# Editing a nanobody against a bacterial ubiquitin-like protein

The surface this nanobody covers on its target, a bacterial ubiquitin-like domain-containing protein, consists mainly of a strand and a neighbouring helix. The strand offers backbone hydrogen bonds, the helix carries charged side chains, and a hydrophobic patch lies between them.

Target sequence: MGATRLRVLDISGSRATEVEAPDDVAINRVLTVLIERMNLPLNSPDGQLMSYKLHHRRSGRQLLDHQTLADVGVVDGDELRLQPEITAG

Starting nanobody: EVQLVESGGGLVQAGGSLRLSCAASGFISLNAVEGWYRQAPGKQRVVVASIDNDGNKDYANSVKGRFTISRDNAKNTVYLQMNSLKPEDTAVYYCARKKAGGSPEVASWGQGTQVTVSS

Co-folded model of the target and the binder:
């Protein structure tokens, strides 16, 4: 059980946050902490709850909420992009 | 590499207030708890306050009600607001990151800032 050093990018890709994340917890838990630490909005402009997904830039794949970083083979130096999920009510 | 830099220390009269800052450069650790420790002359370094990644706070009994830990996530900076200061609060104050998961070992220390409370 260890930690992975990675960069988390906003949707624009223009801002990056250096993060050390545990590699053995579920992606949905990682997202919960990222939402807190990066002050991400929880509501869309129309008041619906927003969710976020992580996009693994090296592989081009979206990380699933139940996976861990170790499950998907994310390594030090990798970049993850935050992808807000818009729910059409 | 994480670098922790404390500031805000100084000389203050008893009953006064100070706000300490701990600026972290480098990365946000989702695997650490941040905190303040202090070391009075001839004494061991002891925990004063801590804040985890969920924002849960904990305090030493000697400072409850007088000190408040907080964090500005946008600045990656942890604060310690110290009110109603007493001469017994005189110490070098250090910020630190402790590894999560129950490890007793502190992962990183700042250089320390002196707080002196005169009677």
């Amino acid at each position: 059980m260890g930690a992975t050093r990675l960069r988390v990018l906003d949707i624009s890709g223009s801002r990056a946050t250096e993060v050390e994340a545990p590699d053995d917890v579920a992606i949905n838990r990682v997202l919960t902490v990222l939402i807190e630490r990066m002050n991400l909005p929880l509501n869309s402009p129309d008041g619906q709850l927003m969710s976020y997904k992580l996009h693994h830039r090296r592989s081009g794949r979206q990380l699933l909420d139940h996976q861990t970083l170790a499950d998907v083979g994310v390594v030090d130096g990798d970049e993850l992009r935050l992808q807000p999920e818009i729910t059409a009510g | 590499e994480v670098q922790l830099v404390e500031s805000g220390g100084g000389l203050v009269q008893a009953g006064g207030s100070l706000r300490l800052s701990c600026a972290a450069s480098g990365f946000i650790s989702l695997n650490a708890v941040e905190g303040w420790y202090r070391q009075a002359p001839g004494k061991q370094r002891v925990v004063v306050a801590s804040i985890d990644n969920d924002g849960n706070k904990d305090y030493a009994n000697s400072v409850k009600g007088r000190f408040t830990i907080s964090r500005d996530n946008a600045k990656n900076t942890v604060y310690l607001q110290m009110n109603s200061l007493k001469p017994e609060d005189t110490a070098v104050y250090y910020c630190a990151r402790k590894k999560a998961g129950g490890s007793p070992e502190v992962a990183s220390w700042g250089q320390g800032t002196q707080v002196t409370v005169s009677s």

Numbering runs sequentially along each chain, without an antibody scheme. In the binder's CDR1, I28 and L30 hydrogen-bond through their backbones to the target strand. CDR2 and nearby framework residues meet the helix around target R29, V33 and R37.

All structures here are predicted, and each outcome comes from comparing computed interfaces rather than from measurement. Every trial edits the best binder so far, called the template.

## Trial 1: D54→P

Binder D54, in CDR2, forms a salt bridge with target R29. With proline there, predicted affinity falls sharply, and the template stays. P54 makes no lasting target contact, so the lost charge pair is the likely cause, though a stiffer loop may contribute.

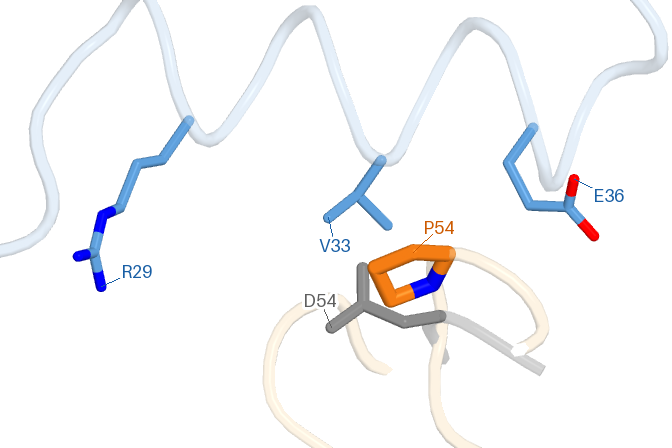
D54→P near target R29, V33 and E36, with the old side chain gray, the new one orange and target residues blue. Only one of the repeated predictions is pictured each time, with dashes for its possible hydrogen bonds; a bond that most other predictions lack is treated as absent in the text.

## Trial 2: F27→Y/L30→I

In CDR1, F27 lies against target R5, E18, V19 and E20, while L30 nestles against target A21, V30 and V33. The pair is inferior by the score and is dropped. Y27 loses target V19, whereas I30 keeps leucine's contacts and adds target V19 and P22. Broader contact need not mean better fit, and neither edit can be blamed alone.

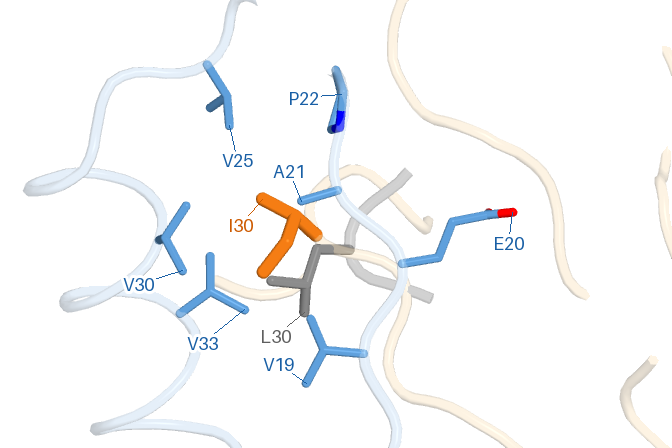
L30→I among target V19, A21, P22, V30 and V33.

## Trial 3: N31→D/V106→Y

N31 in CDR1 grazes target E20 and P22, and V106 in CDR3 has no stable target contact. This variant is predicted to bind more tightly and becomes the template. D31 rests against target P22, Y106 stays unengaged, and binder S29 loses its hydrogen bond to target E20. The P22 contact may help, but the edits are not tested separately.

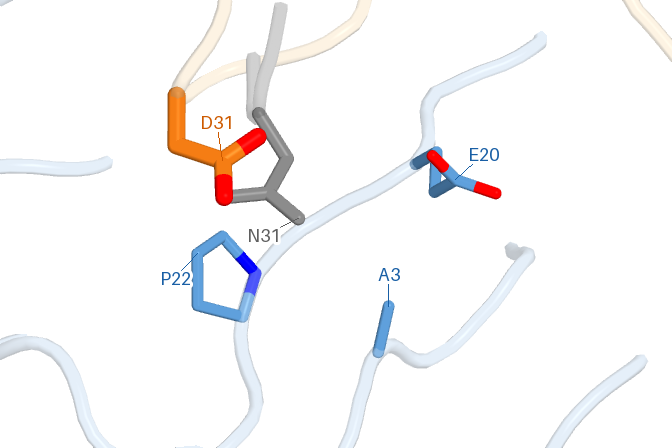
N31→D beside target A3, E20 and P22.

## Trial 4: L30→H/N53→R

Binder L30 now sits among target V19, A21, V30, V33 and L34. N53, in CDR2, touches target V33 and hydrogen-bonds to target R37. The combination is predicted to be strongly deleterious and is discarded. No reliable binding arrangement emerges. A polar ring in the hydrophobic patch or a positive charge near the target's arginines could be responsible.

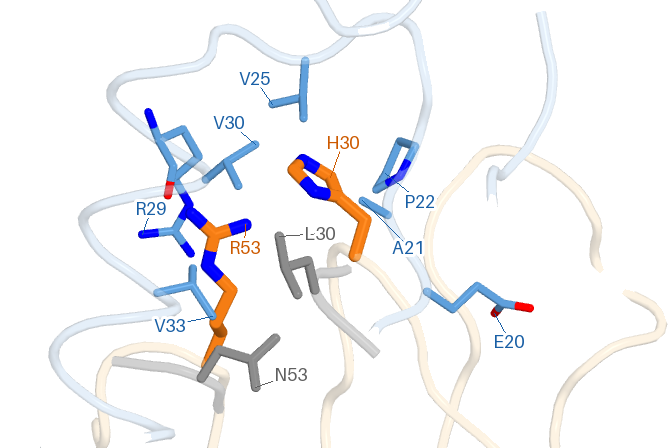
L30→H/N53→R overlaid on the template's pose, near target A21, R29, V30 and V33.

## Trial 5: L30→W/D31→S

Binder L30 occupies the hydrophobic patch, and its neighbour D31 contacts target P22. The variant is far inferior by the score, so both residues stay. Its placement on the target is uncertain. Tryptophan may be too bulky for the patch, although removing the aspartate could also matter.

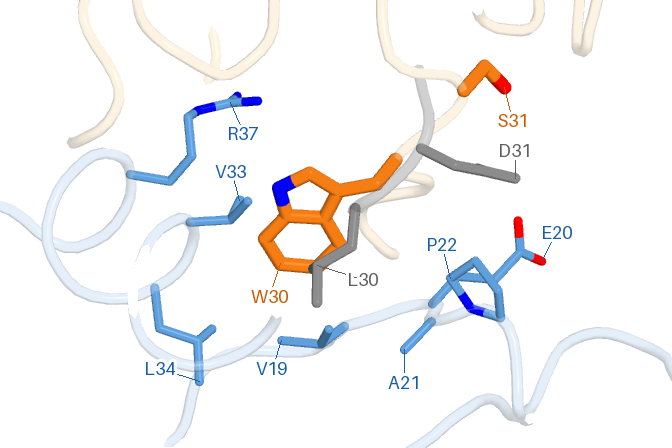
L30→W/D31→S overlaid on the template's pose, with target V19, A21, P22, V33 and L34.

## Trial 6: N53→D

Binder N53 lies against target V33 and hydrogen-bonds to target R37. Aspartate is predicted to bind much more weakly and is rejected. The complex cannot be modelled with confidence, so contacts offer no explanation. An acid might seem a good partner for arginine, but perhaps this site needs the neutral amide, which can also donate hydrogen bonds.

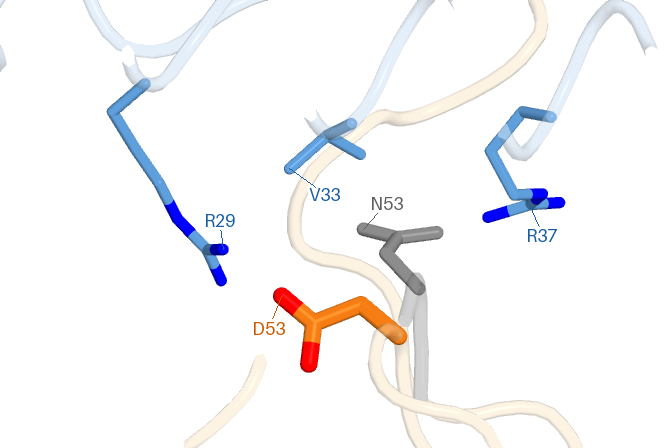
N53→D near target R29, V33 and R37.

## Trial 7: N53→M

The same binder asparagine, beside target V33 and R37, becomes a longer, nonpolar residue. Predicted affinity drops steeply, and N53 is retained. M53 still touches target V33, but both it and binder N76 lack the former hydrogen bonds to target R37. That arginine gains contacts with binder S29 and L30, which apparently do not compensate.

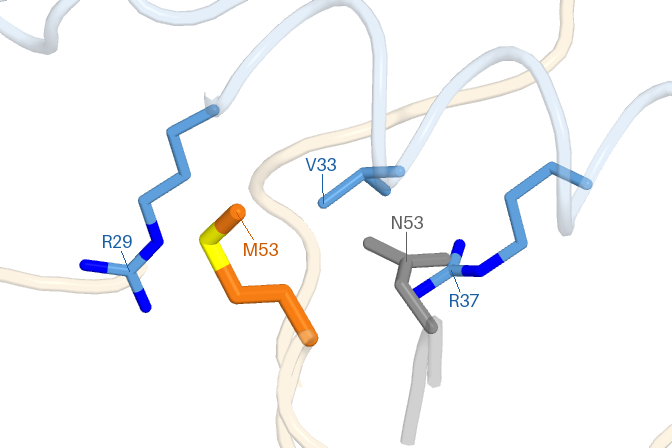
N53→M beside target R29, V33 and R37.

## Trial 8: F27→D/D54→E

Binder F27 covers target R5, E18 and E20, while binder D54 pairs with target R29. By the score the result is much inferior, leaving the template unchanged. No dependable bound structure is found. Aspartate removes an aromatic surface and may repel the target's glutamates, while the longer E54 could misalign the salt bridge.

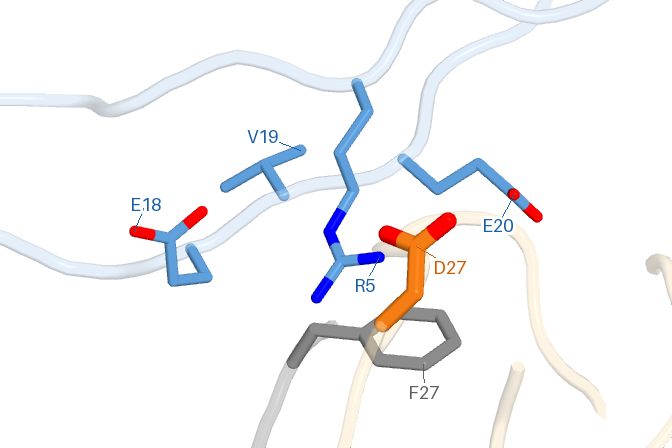
F27→D overlaid on the template's pose, with target R5, E18, V19 and E20.

## Trial 9: I28→H/N53→P

Binder I28 touches target T17 and R37 and makes backbone hydrogen bonds with target E18 and E20. Binder N53 also engages R37. These edits are predicted to be highly deleterious and are not kept. H28 preserves the backbone bonds but trades target R37 for V19. Binder positions 53, 73 and 76 all lose their hydrogen bonds to R37, again suggesting that this network matters.

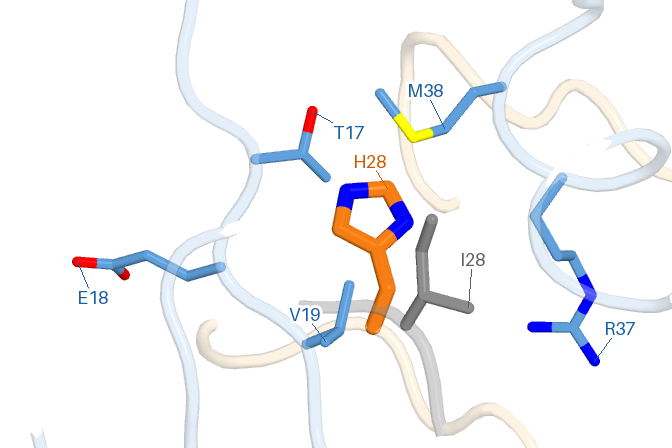
I28→H near target T17, E18, V19 and R37.

## Trial 10: G26→I/I28→P

In CDR1, G26 only brushes target E18, while I28 pairs with the target strand. Predicted binding is far weaker, and the template stands. The variant has no trustworthy docked position. Proline lacks a backbone NH and probably disrupts the strand pairing, though added bulk at binder position 26 may also interfere.

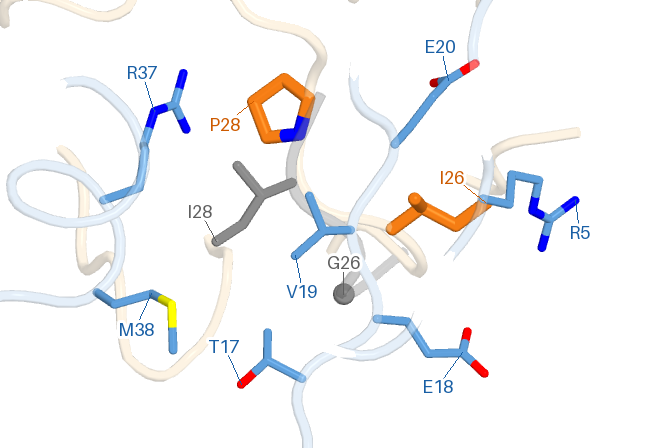
G26→I/I28→P alongside target T17, E18, V19 and E20.

## Trial 11: E34→W

Binder E34, in CDR1, forms a salt bridge with target R37 in the starting design but only skims it in the template. Tryptophan brings a large fall in predicted affinity and is set aside. The binding geometry becomes uncertain. So light a contact hardly explains this, but the ring may disturb the nanobody's local structure or remove useful negative charge.

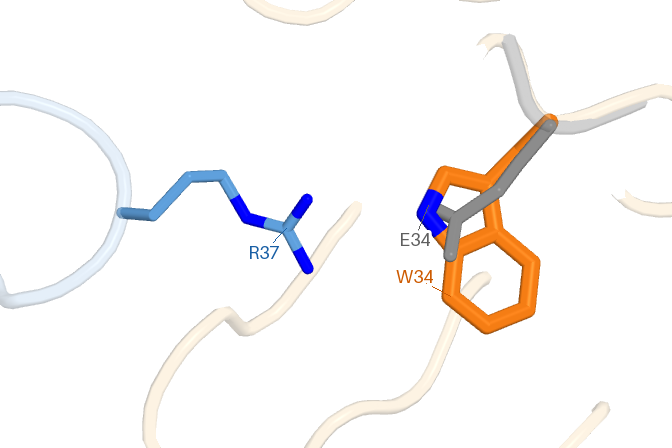
E34→W overlaid on the template's pose, near target R37.

## Trial 12: K57→L/Y106→P

Neither K57 in CDR2 nor Y106 in CDR3 consistently touches the target. The pair is predicted to be deleterious and is not adopted. The new residues make no regular contact either, so any cause is presumably indirect, such as altered loop shape.

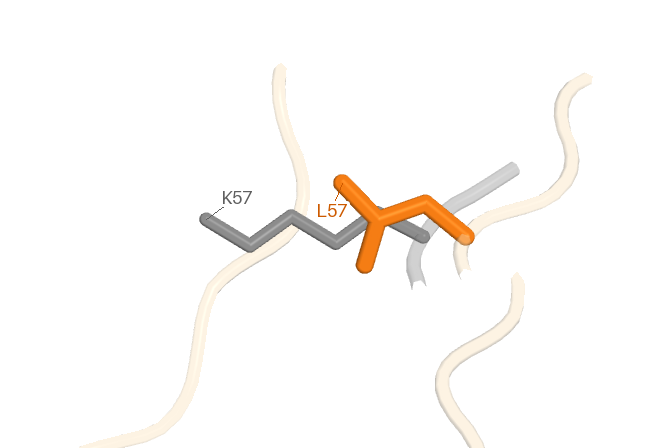
K57→L, with no target residue close enough to draw.

## Trial 13: L30→K

Binder L30, surrounded by nonpolar target residues including A21, V30 and V33, now changes alone. Lysine is far inferior by the score, so leucine remains. No convincing complex is predicted. Burying a charge is probably costly, consistent with the poor showing of the variant containing polar histidine here.

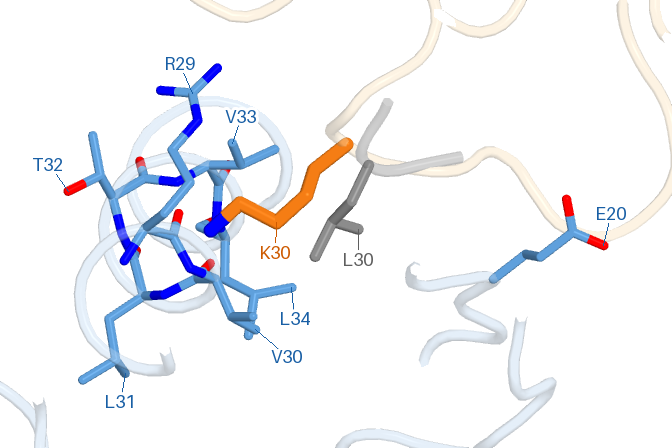
L30→K overlaid on the template's pose, near target E20, V30, V33 and L34.

## Trial 14: S29→Q

Binder S29, in CDR1, has only glancing contact with target E20. Predicted affinity rises with glutamine, and the edit joins the template. Q29 touches E20 just as lightly, but neighbouring binder L30 gains target V25 and loses target V19. The benefit may come from reseating that leucine, though the contacts do not settle it.

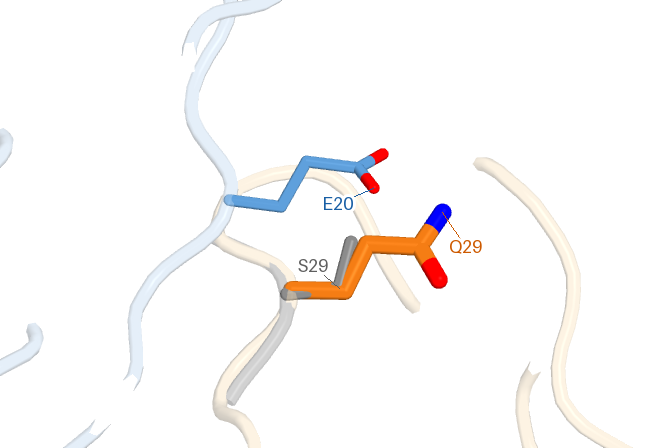
S29→Q beside target E20.

## Trial 15: G102→S

G102, in CDR3, has no persistent partner on the target. Serine is predicted to be neutral and is not carried forward. It finds no partner either, which probably explains why little changes.

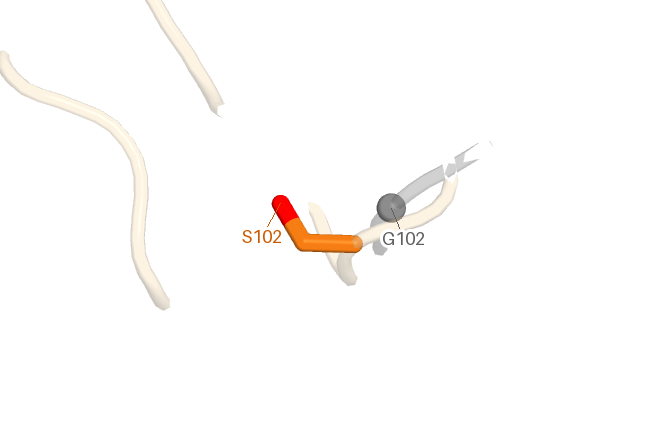
G102→S, with no target residue near enough to show.

## Trial 16: F27→R

The ring of binder F27 lies across target R5, E18 and E20. The arginine variant is predicted to bind more weakly, so phenylalanine stays. R27 keeps those contacts and adds target V19, but brings its positive charge close to target R5, and binder L30 loses target V25. Repulsion and loss of the ring are plausible causes.

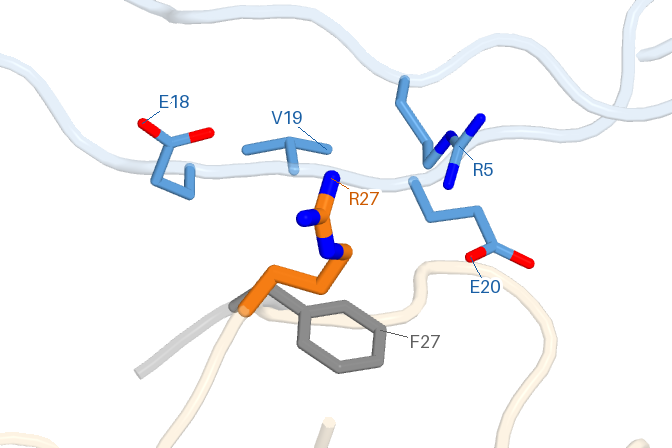
F27→R among target R5, E18, V19 and E20.

## The final design: S29→Q/N31→D/V106→Y

The best design is the template from trial 14. It is far superior to the start by the score, and its interface is confidently predicted.

Final sequence: EVQLVESGGGLVQAGGSLRLSCAASGFIQLDAVEGWYRQAPGKQRVVVASIDNDGNKDYANSVKGRFTISRDNAKNTVYLQMNSLKPEDTAVYYCARKKAGGSPEYASWGQGTQVTVSS

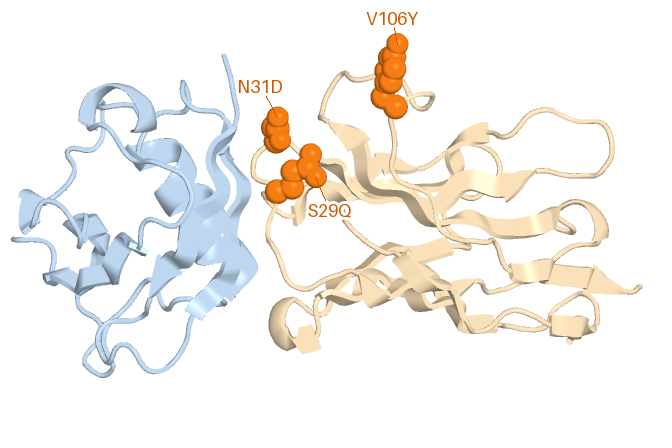
The final complex, with the target pale blue, the binder pale orange and the side chains from S29→Q/N31→D/V106→Y as orange spheres.

## What this target wants from a binder

Along the target strand, the predictions favor a CDR1 that pairs its backbone through I28 and L30, with phenylalanine at 27 and a medium-sized aliphatic residue, preferably leucine, at 30. They also favor glutamine at 29 and, as a pair, D31 with Y106.

Along the helix, they favor aspartate at binder position 54 facing target R29, and the neutral amides of binder N53, N73 and N76 hydrogen-bonding to target R37. Binder R71 adds a salt bridge to target E36, while CDR3 makes little direct contact.

The predictions argue against charge at binder position 27, charge or large rings at 30, any tested replacement of N53, tryptophan at 34, and proline in the contacting loops, although several of these warnings rest on paired edits.